A tryptophan on one of the target's helices marked the binding site, its broad aromatic ring lying among polar, acidic and a few greasy side chains. The target was an Hpt domain-containing protein from Clostridia, possibly just one domain of it, and the binder was a 125-residue nanobody. Nothing was measured in a lab, so every structure and outcome here was computed.

Target sequence: MDAKEKEILMDAGIDVDGGIERCMGNEALYKKLIKRIWQDTNYQEVLSGMEAGSMDQVLKAAHTLKGISGNLGFTRLYEITEEIVKQIREEHYEEIGDKIAELTENYEKVMSALDKTGNH

Starting nanobody: QVQLVESGGGSVQAGGSLRLSCAASGSTSLVQAMGWFRQAPGKEREGVAALRTKTGDTYYANSVKGRFTVSLDNAKNTVYLQMNSLKPEDTALYYCAAMLSRFQRLFEPQSYLYWGQGTQVTVSA

Residues were numbered sequentially along each chain, without an antibody numbering scheme. The tryptophan was target W38, met by the binder's CDR3 loop, which also reached target Q44, S48, Y107 and E108, while CDR1 touched target E51. Each candidate carried binder substitutions and was compared with the parent sequence, the best design up to that point.

## Candidate 1

As for S27Q, the binder ended up with weaker predicted binding. In the parent, S27 of CDR1 lay against target E51 and hydrogen-bonded to it. Glutamine can also donate a hydrogen bond, but its longer reach may have fitted this close contact poorly. The variant could not be placed reliably, and the parent was kept.

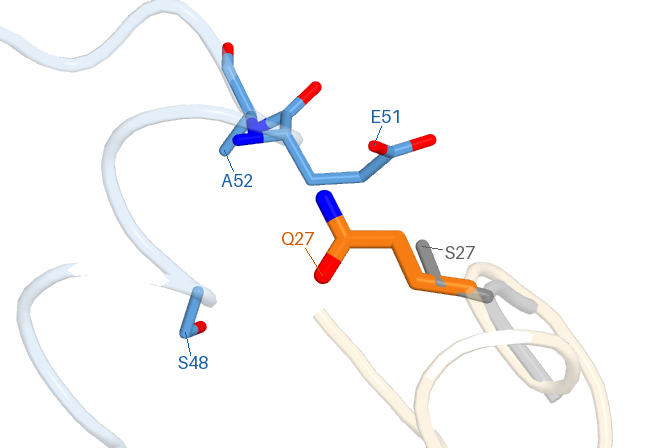
S27Q near target S48, E51 and A52, with the old side chain in gray, the new one in orange and target residues in blue. Each close-up shows one of several predicted models, with close polar atoms joined by dashes; only those that persist from model to model count as bonds in the text.

## Candidate 2

The likely effect of M99Q+S101M+R102V was much weaker predicted binding. In CDR3, M99 had grazed target Q44, S101 had rested against it, and R102 had formed a salt bridge with target E108. Valine cannot pair with a carboxylate, and methionine needs more room than serine. Either could have mattered, but the variant's position on the target was uncertain.

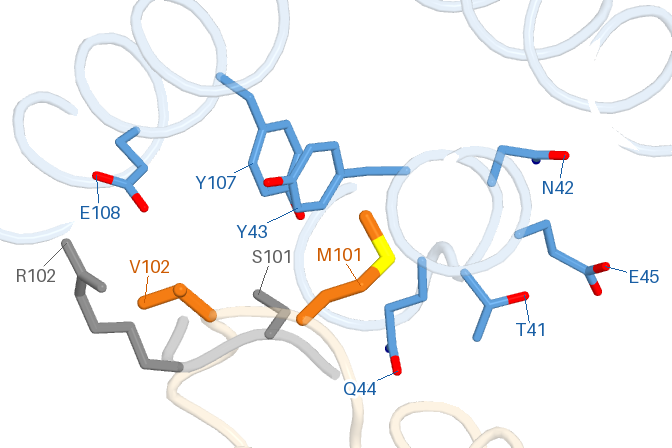
S101M and R102V, laid onto the parent's pose, near target Y43, Q44, Y107 and E108.

## Candidate 3

With L100F+E108D on the binder, predicted affinity decreased relative to the parent sequence. Binder L100 had nestled against target Q44 and S48, its backbone hydrogen-bonded to Q44, whereas the binder's own E108 only brushed target Q39. A rigid ring at 100 was the likelier problem, though no dependable pose emerged and the substitutions were not separated.

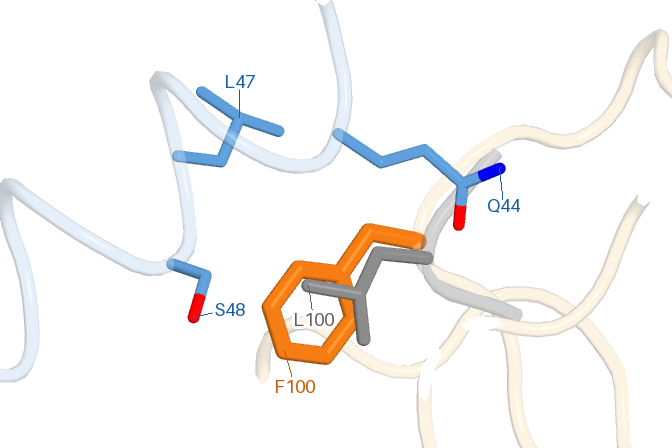
L100F beside target Q44, L47 and S48.

## Candidate 4

The modelled interaction between the target and the S27D+L30I+L113N variant suffered badly. Binder S27 and L30 had both touched target E51, and L113 in CDR3 had covered target Q44 and E45. Aspartate would bring a negative charge next to E51, isoleucine would reshape the neighboring contact, and asparagine would remove greasy surface. With no trustworthy arrangement of the complex, these remained inferences.

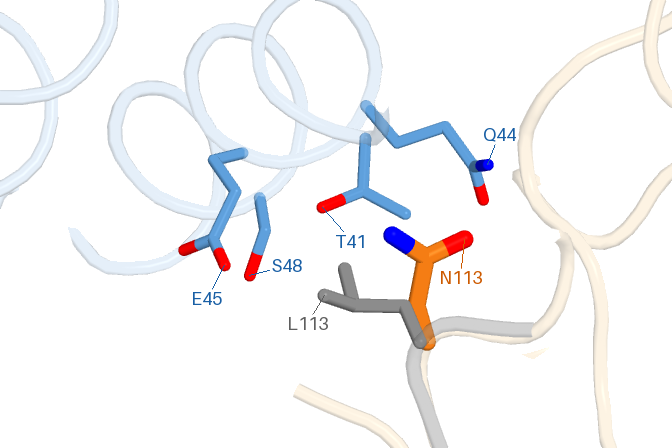
L113N, laid onto the parent's pose, near target Q44, E45 and S48.

## Candidate 5

As for S27G+L100P+R102H, the binder was predicted to bind far worse. Glycine removed the hydroxyl available to target E51. Proline, which has no backbone NH, constrained the loop where L100 had bonded to target Q44, and histidine was a short, mostly neutral replacement for the arginine paired with target E108. No clear binding geometry remained to show which mattered most.

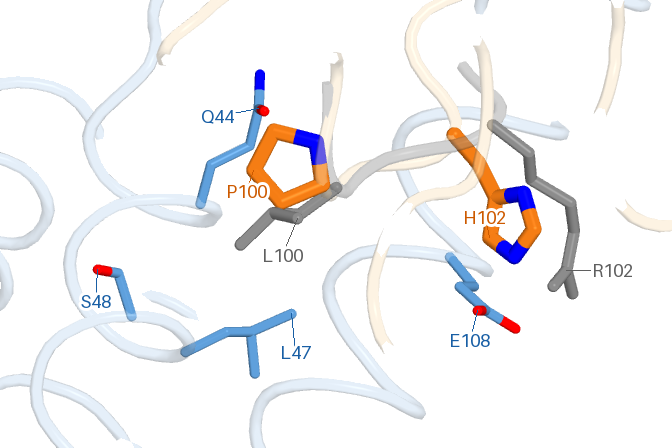
L100P and R102H, laid onto the parent's pose, near target Q44, L47, S48 and E108.

## Candidate 6

The expected effect of S101H+R105T+E108L was a large loss of binding. Binder S101 had sat against target Q44, R105 had hydrogen-bonded to the backbone of target H120, and binder E108 had been marginal. Histidine may have crowded the first site, and threonine would lack arginine's reach, but the variant's placement was too uncertain to tell.

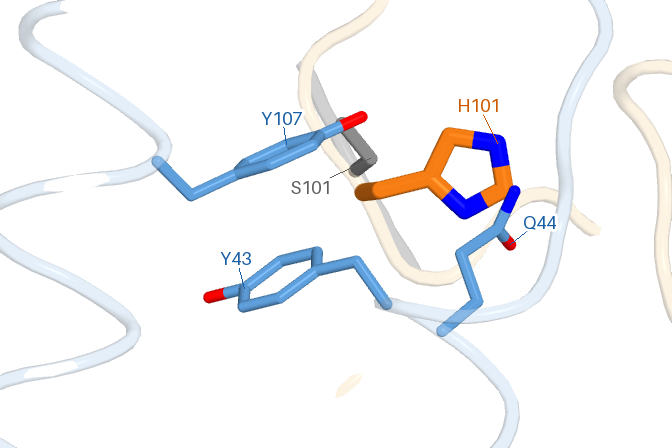
S101H, laid onto the parent's pose, near target Y43, Q44 and Y107.

## Candidate 7

With R102Q alone, predicted affinity fell far below that of the parent sequence. Glutamine is long and polar but lacks the positive charge that let R102 form a salt bridge with target E108. The complex could no longer be modelled with confidence. This pointed to the charge pair as an anchor, in keeping with the candidates that carried valine or histidine here.

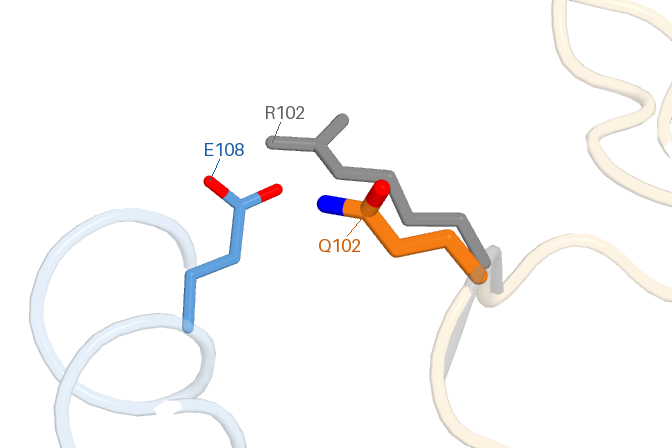
R102Q opposite target E108.

## Candidate 8

The predicted interaction between the target and the Q104G+S111A variant was essentially unaffected. Binder Q104 had leaned on target W38 and hydrogen-bonded to target Y107 and the backbone of Q39, while glycine only skimmed W38. Binder A111 kept the backbone hydrogen bond to target Q44, which needs no hydroxyl, and binder F103 gained contact with target S112. The glutamine's polar bonds therefore seemed dispensable, or their loss was offset. The parent was retained.

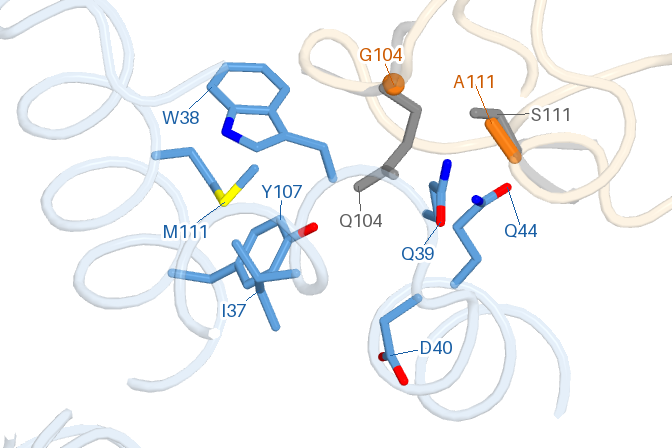
Q104G and S111A near target W38, Q39, Q44 and Y107.

## Candidate 9

As for Y114L, the binder ended up binding worse in the prediction. Y114, at the end of CDR3, had hydrogen-bonded to target S48. Leucine has no polar group to offer and made no lasting contact. Binder R105 gained packing and a hydrogen bond with target H120, which apparently did not compensate.

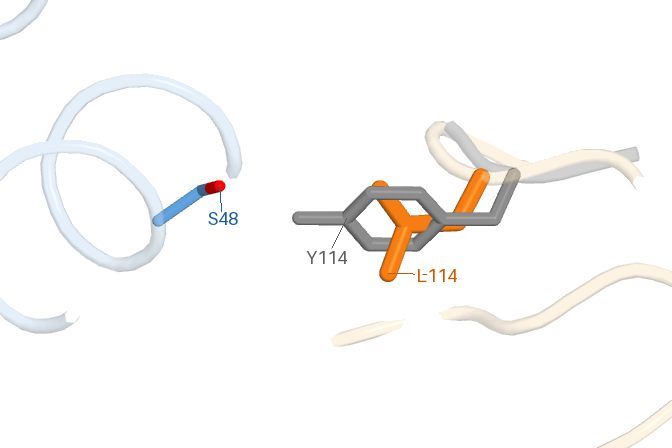
Y114L near target S48.

## Candidate 10

The likely effect of R52N+Q104M was much stronger predicted binding. Binder M104 gave up glutamine's hydrogen bonds and lay along target W38, Q39, D40 and T41, as a flexible, nonpolar chain can. Binder S101 gained contact with target Y43 and a hydrogen bond to target Y107, while R105 traded its bond to the H120 backbone for contact with target Q39.

Position 52 in CDR2 had no persistent target contact before or after. Methionine was thus the more visible explanation, but an indirect contribution from R52N could not be excluded. This candidate became the parent sequence.

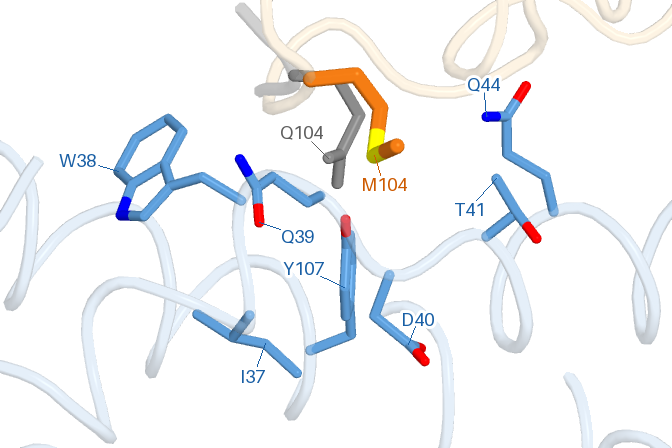
Q104M alongside target W38, Q39, D40 and T41.

## Candidate 11

With F103Y on the binder, computed affinity decreased relative to the new parent. F103 had sat among target W38, Y107, E108 and M111. Tyrosine kept most of these neighbors, but lost Y107 and picked up S112. Its hydroxyl found no hydrogen bond, suggesting that this largely hydrophobic patch suited a plain ring better. Phenylalanine stayed.

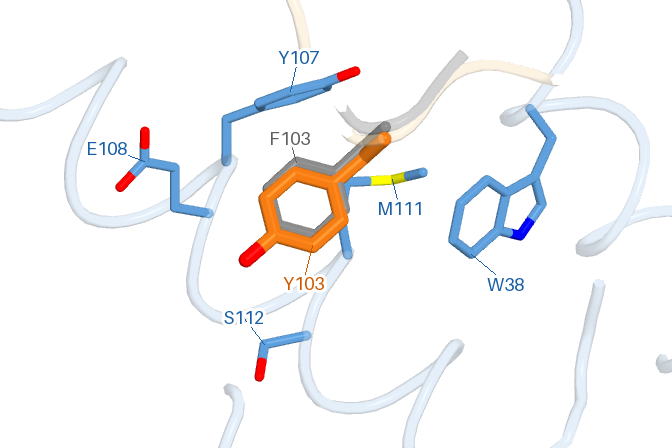
F103Y among target W38, Y107, E108, M111 and S112.

## Candidate 12

The modelled interaction between the target and the F107L+E108S+S111T variant benefited. Binder positions 107 and 108 had no stable hold on the target in either form, T111 preserved the backbone hydrogen bond to target Q44, and binder R105 lost its contact with target Q39. The contacts did not explain the gain, which may have come from the shape of CDR3 or the removal of a negative charge near an acidic surface. All three substitutions were carried forward.

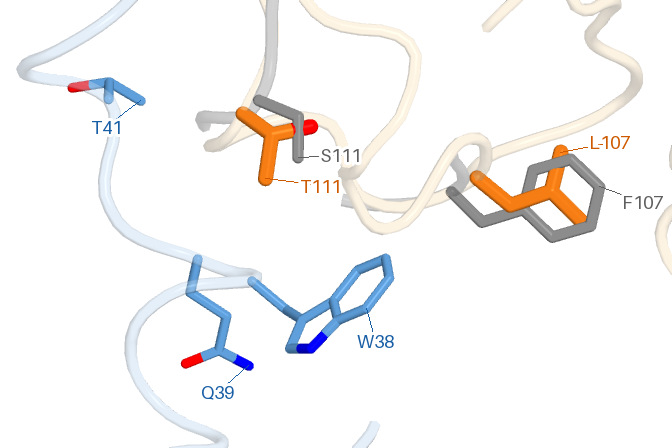
S111T and F107L with target W38, Q39 and T41.

## Candidate 13

As for S101N+F103H+L113H, the binder was expected to bind far worse. Binder S101 had been tucked among target Y43, Q44 and Y107, hydrogen-bonded to the last, and asparagine may have been too large. The histidines put polar rings where F103 had met target W38, E108 and M111 and where L113 had met Q44. No reliable complex was available to apportion the loss.

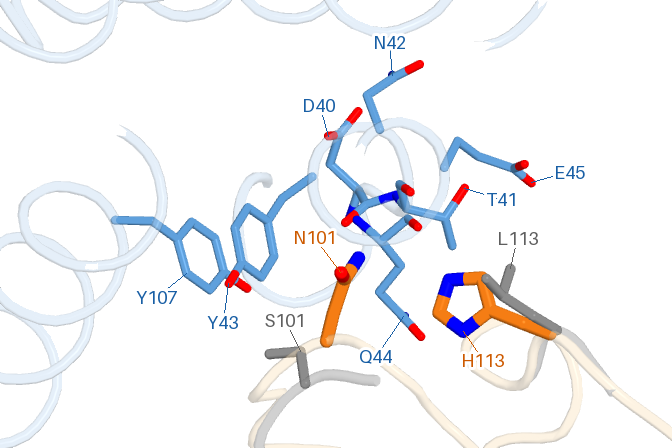
S101N and L113H, laid onto the parent's pose, near target Y43, Q44, E45 and Y107.

## Candidate 14

The effect of L100R was much weaker predicted binding. Binder L100 had fitted against target Q44, L47 and S48 while its backbone bonded to Q44. Arginine brought length and charge to that spot, and the binding mode became uncertain. Together with the phenylalanine and proline candidates, this suggested a need for leucine's shape as well as its nonpolar character.

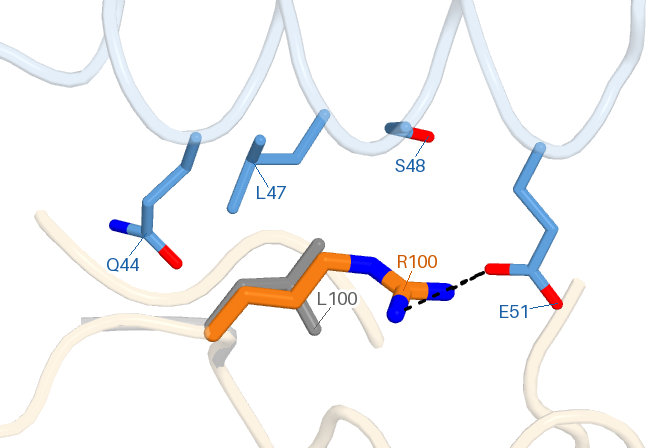
L100R near target Q44, L47, S48 and E51.

## Candidate 15

With M104I on the binder, predicted affinity dropped sharply relative to the parent sequence. Methionine had spanned target W38 through T41, whereas isoleucine touched only Q44, and binder S101 lost its packing against target Y107. Hydrophobicity alone was evidently insufficient. Since glycine had been tolerated in an earlier background, isoleucine's branching next to the backbone may have disturbed the loop as well as costing contacts.

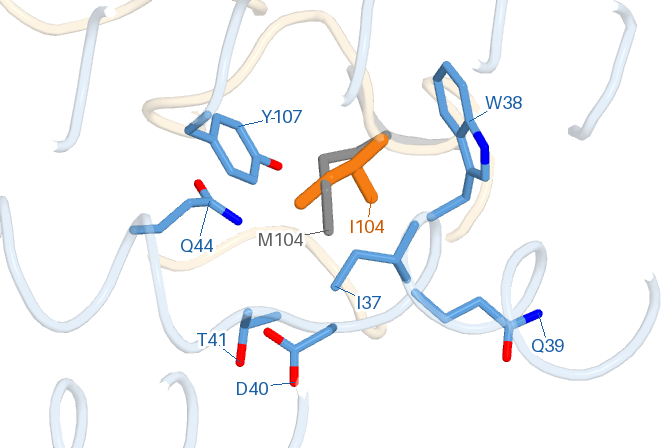
M104I near target W38, Q39, D40, T41 and Q44.

## Candidate 16

The computed interaction between the target and the S101K+Y114E variant suffered greatly. Lysine placed a long, charged chain where binder S101 had fitted among target Y43, Q44 and Y107. Glutamate replaced the tyrosine bonded to target S48, adding negative charge near an already acidic helix. Either could have contributed, and the variant had no credible pose.

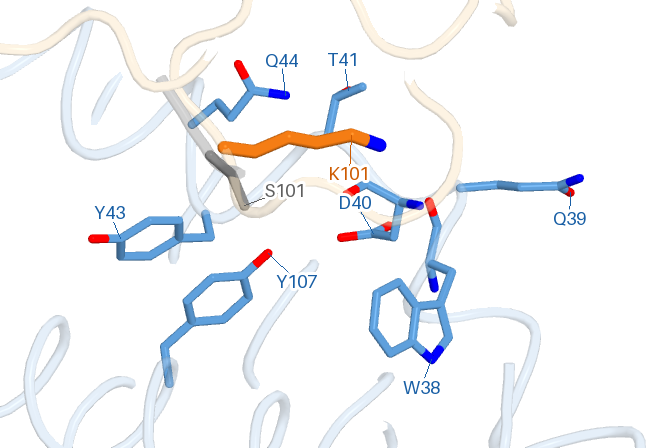
S101K, laid onto the parent's pose, near target Y43, Q44 and Y107.

## Candidate 17

As for T55D, the binder ended up with better predicted binding. Neither threonine nor aspartate at this CDR2 position made sustained contact with the target. Elsewhere, binder R105 gained a backbone-to-backbone hydrogen bond with target W38. The effect was presumably indirect, perhaps through the positioning of CDR3, and the substitution was kept.

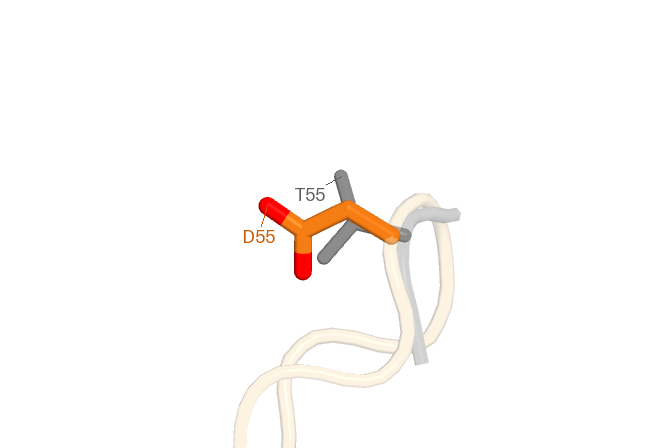
T55D on the binder, with no target residue close enough to be drawn.

## The resulting design

Candidate 17 was the best overall, carrying R52N+T55D+Q104M+F107L+E108S+S111T. Its interface was modelled confidently, and its predicted binding was far better than that of the starting nanobody.

Final nanobody: QVQLVESGGGSVQAGGSLRLSCAASGSTSLVQAMGWFRQAPGKEREGVAALNTKDGDTYYANSVKGRFTVSLDNAKNTVYLQMNSLKPEDTALYYCAAMLSRFMRLLSPQTYLYWGQGTQVTVSA

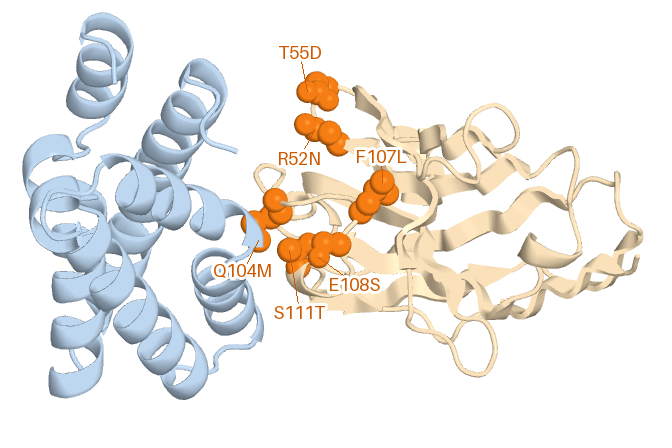
The whole final complex, with the target in pale blue, the binder in pale orange and side chains that differ from the start as orange spheres.

## What the target wanted

The predictions favored an interface carried by binder positions 100 to 104. They preferred leucine at 100 against target Q44, L47 and S48, arginine at 102 to pair with target E108, phenylalanine at 103 against target W38 and M111, and flexible, unbranched methionine at 104 along target W38 to T41. A small serine at 101 suited the space by target Y43, Q44 and Y107, although larger residues were tried only alongside other substitutions.

At the edges, the models favored serine at binder 27 for target E51 and tyrosine at 114 for target S48. Position 111 bonded to target Q44 through its backbone whether it held serine, alanine or threonine. Binder L30 and L113 supplied packing but were never varied alone. Substitutions away from the contact surface also featured in the predicted gains, with only T55D isolated.

The predictions argued against losing the charge at binder 102, adding charge or bulk at 100, enlarging 27 or 101, making the ring at 103 more polar, placing isoleucine at 104, or giving up the tyrosine at 114.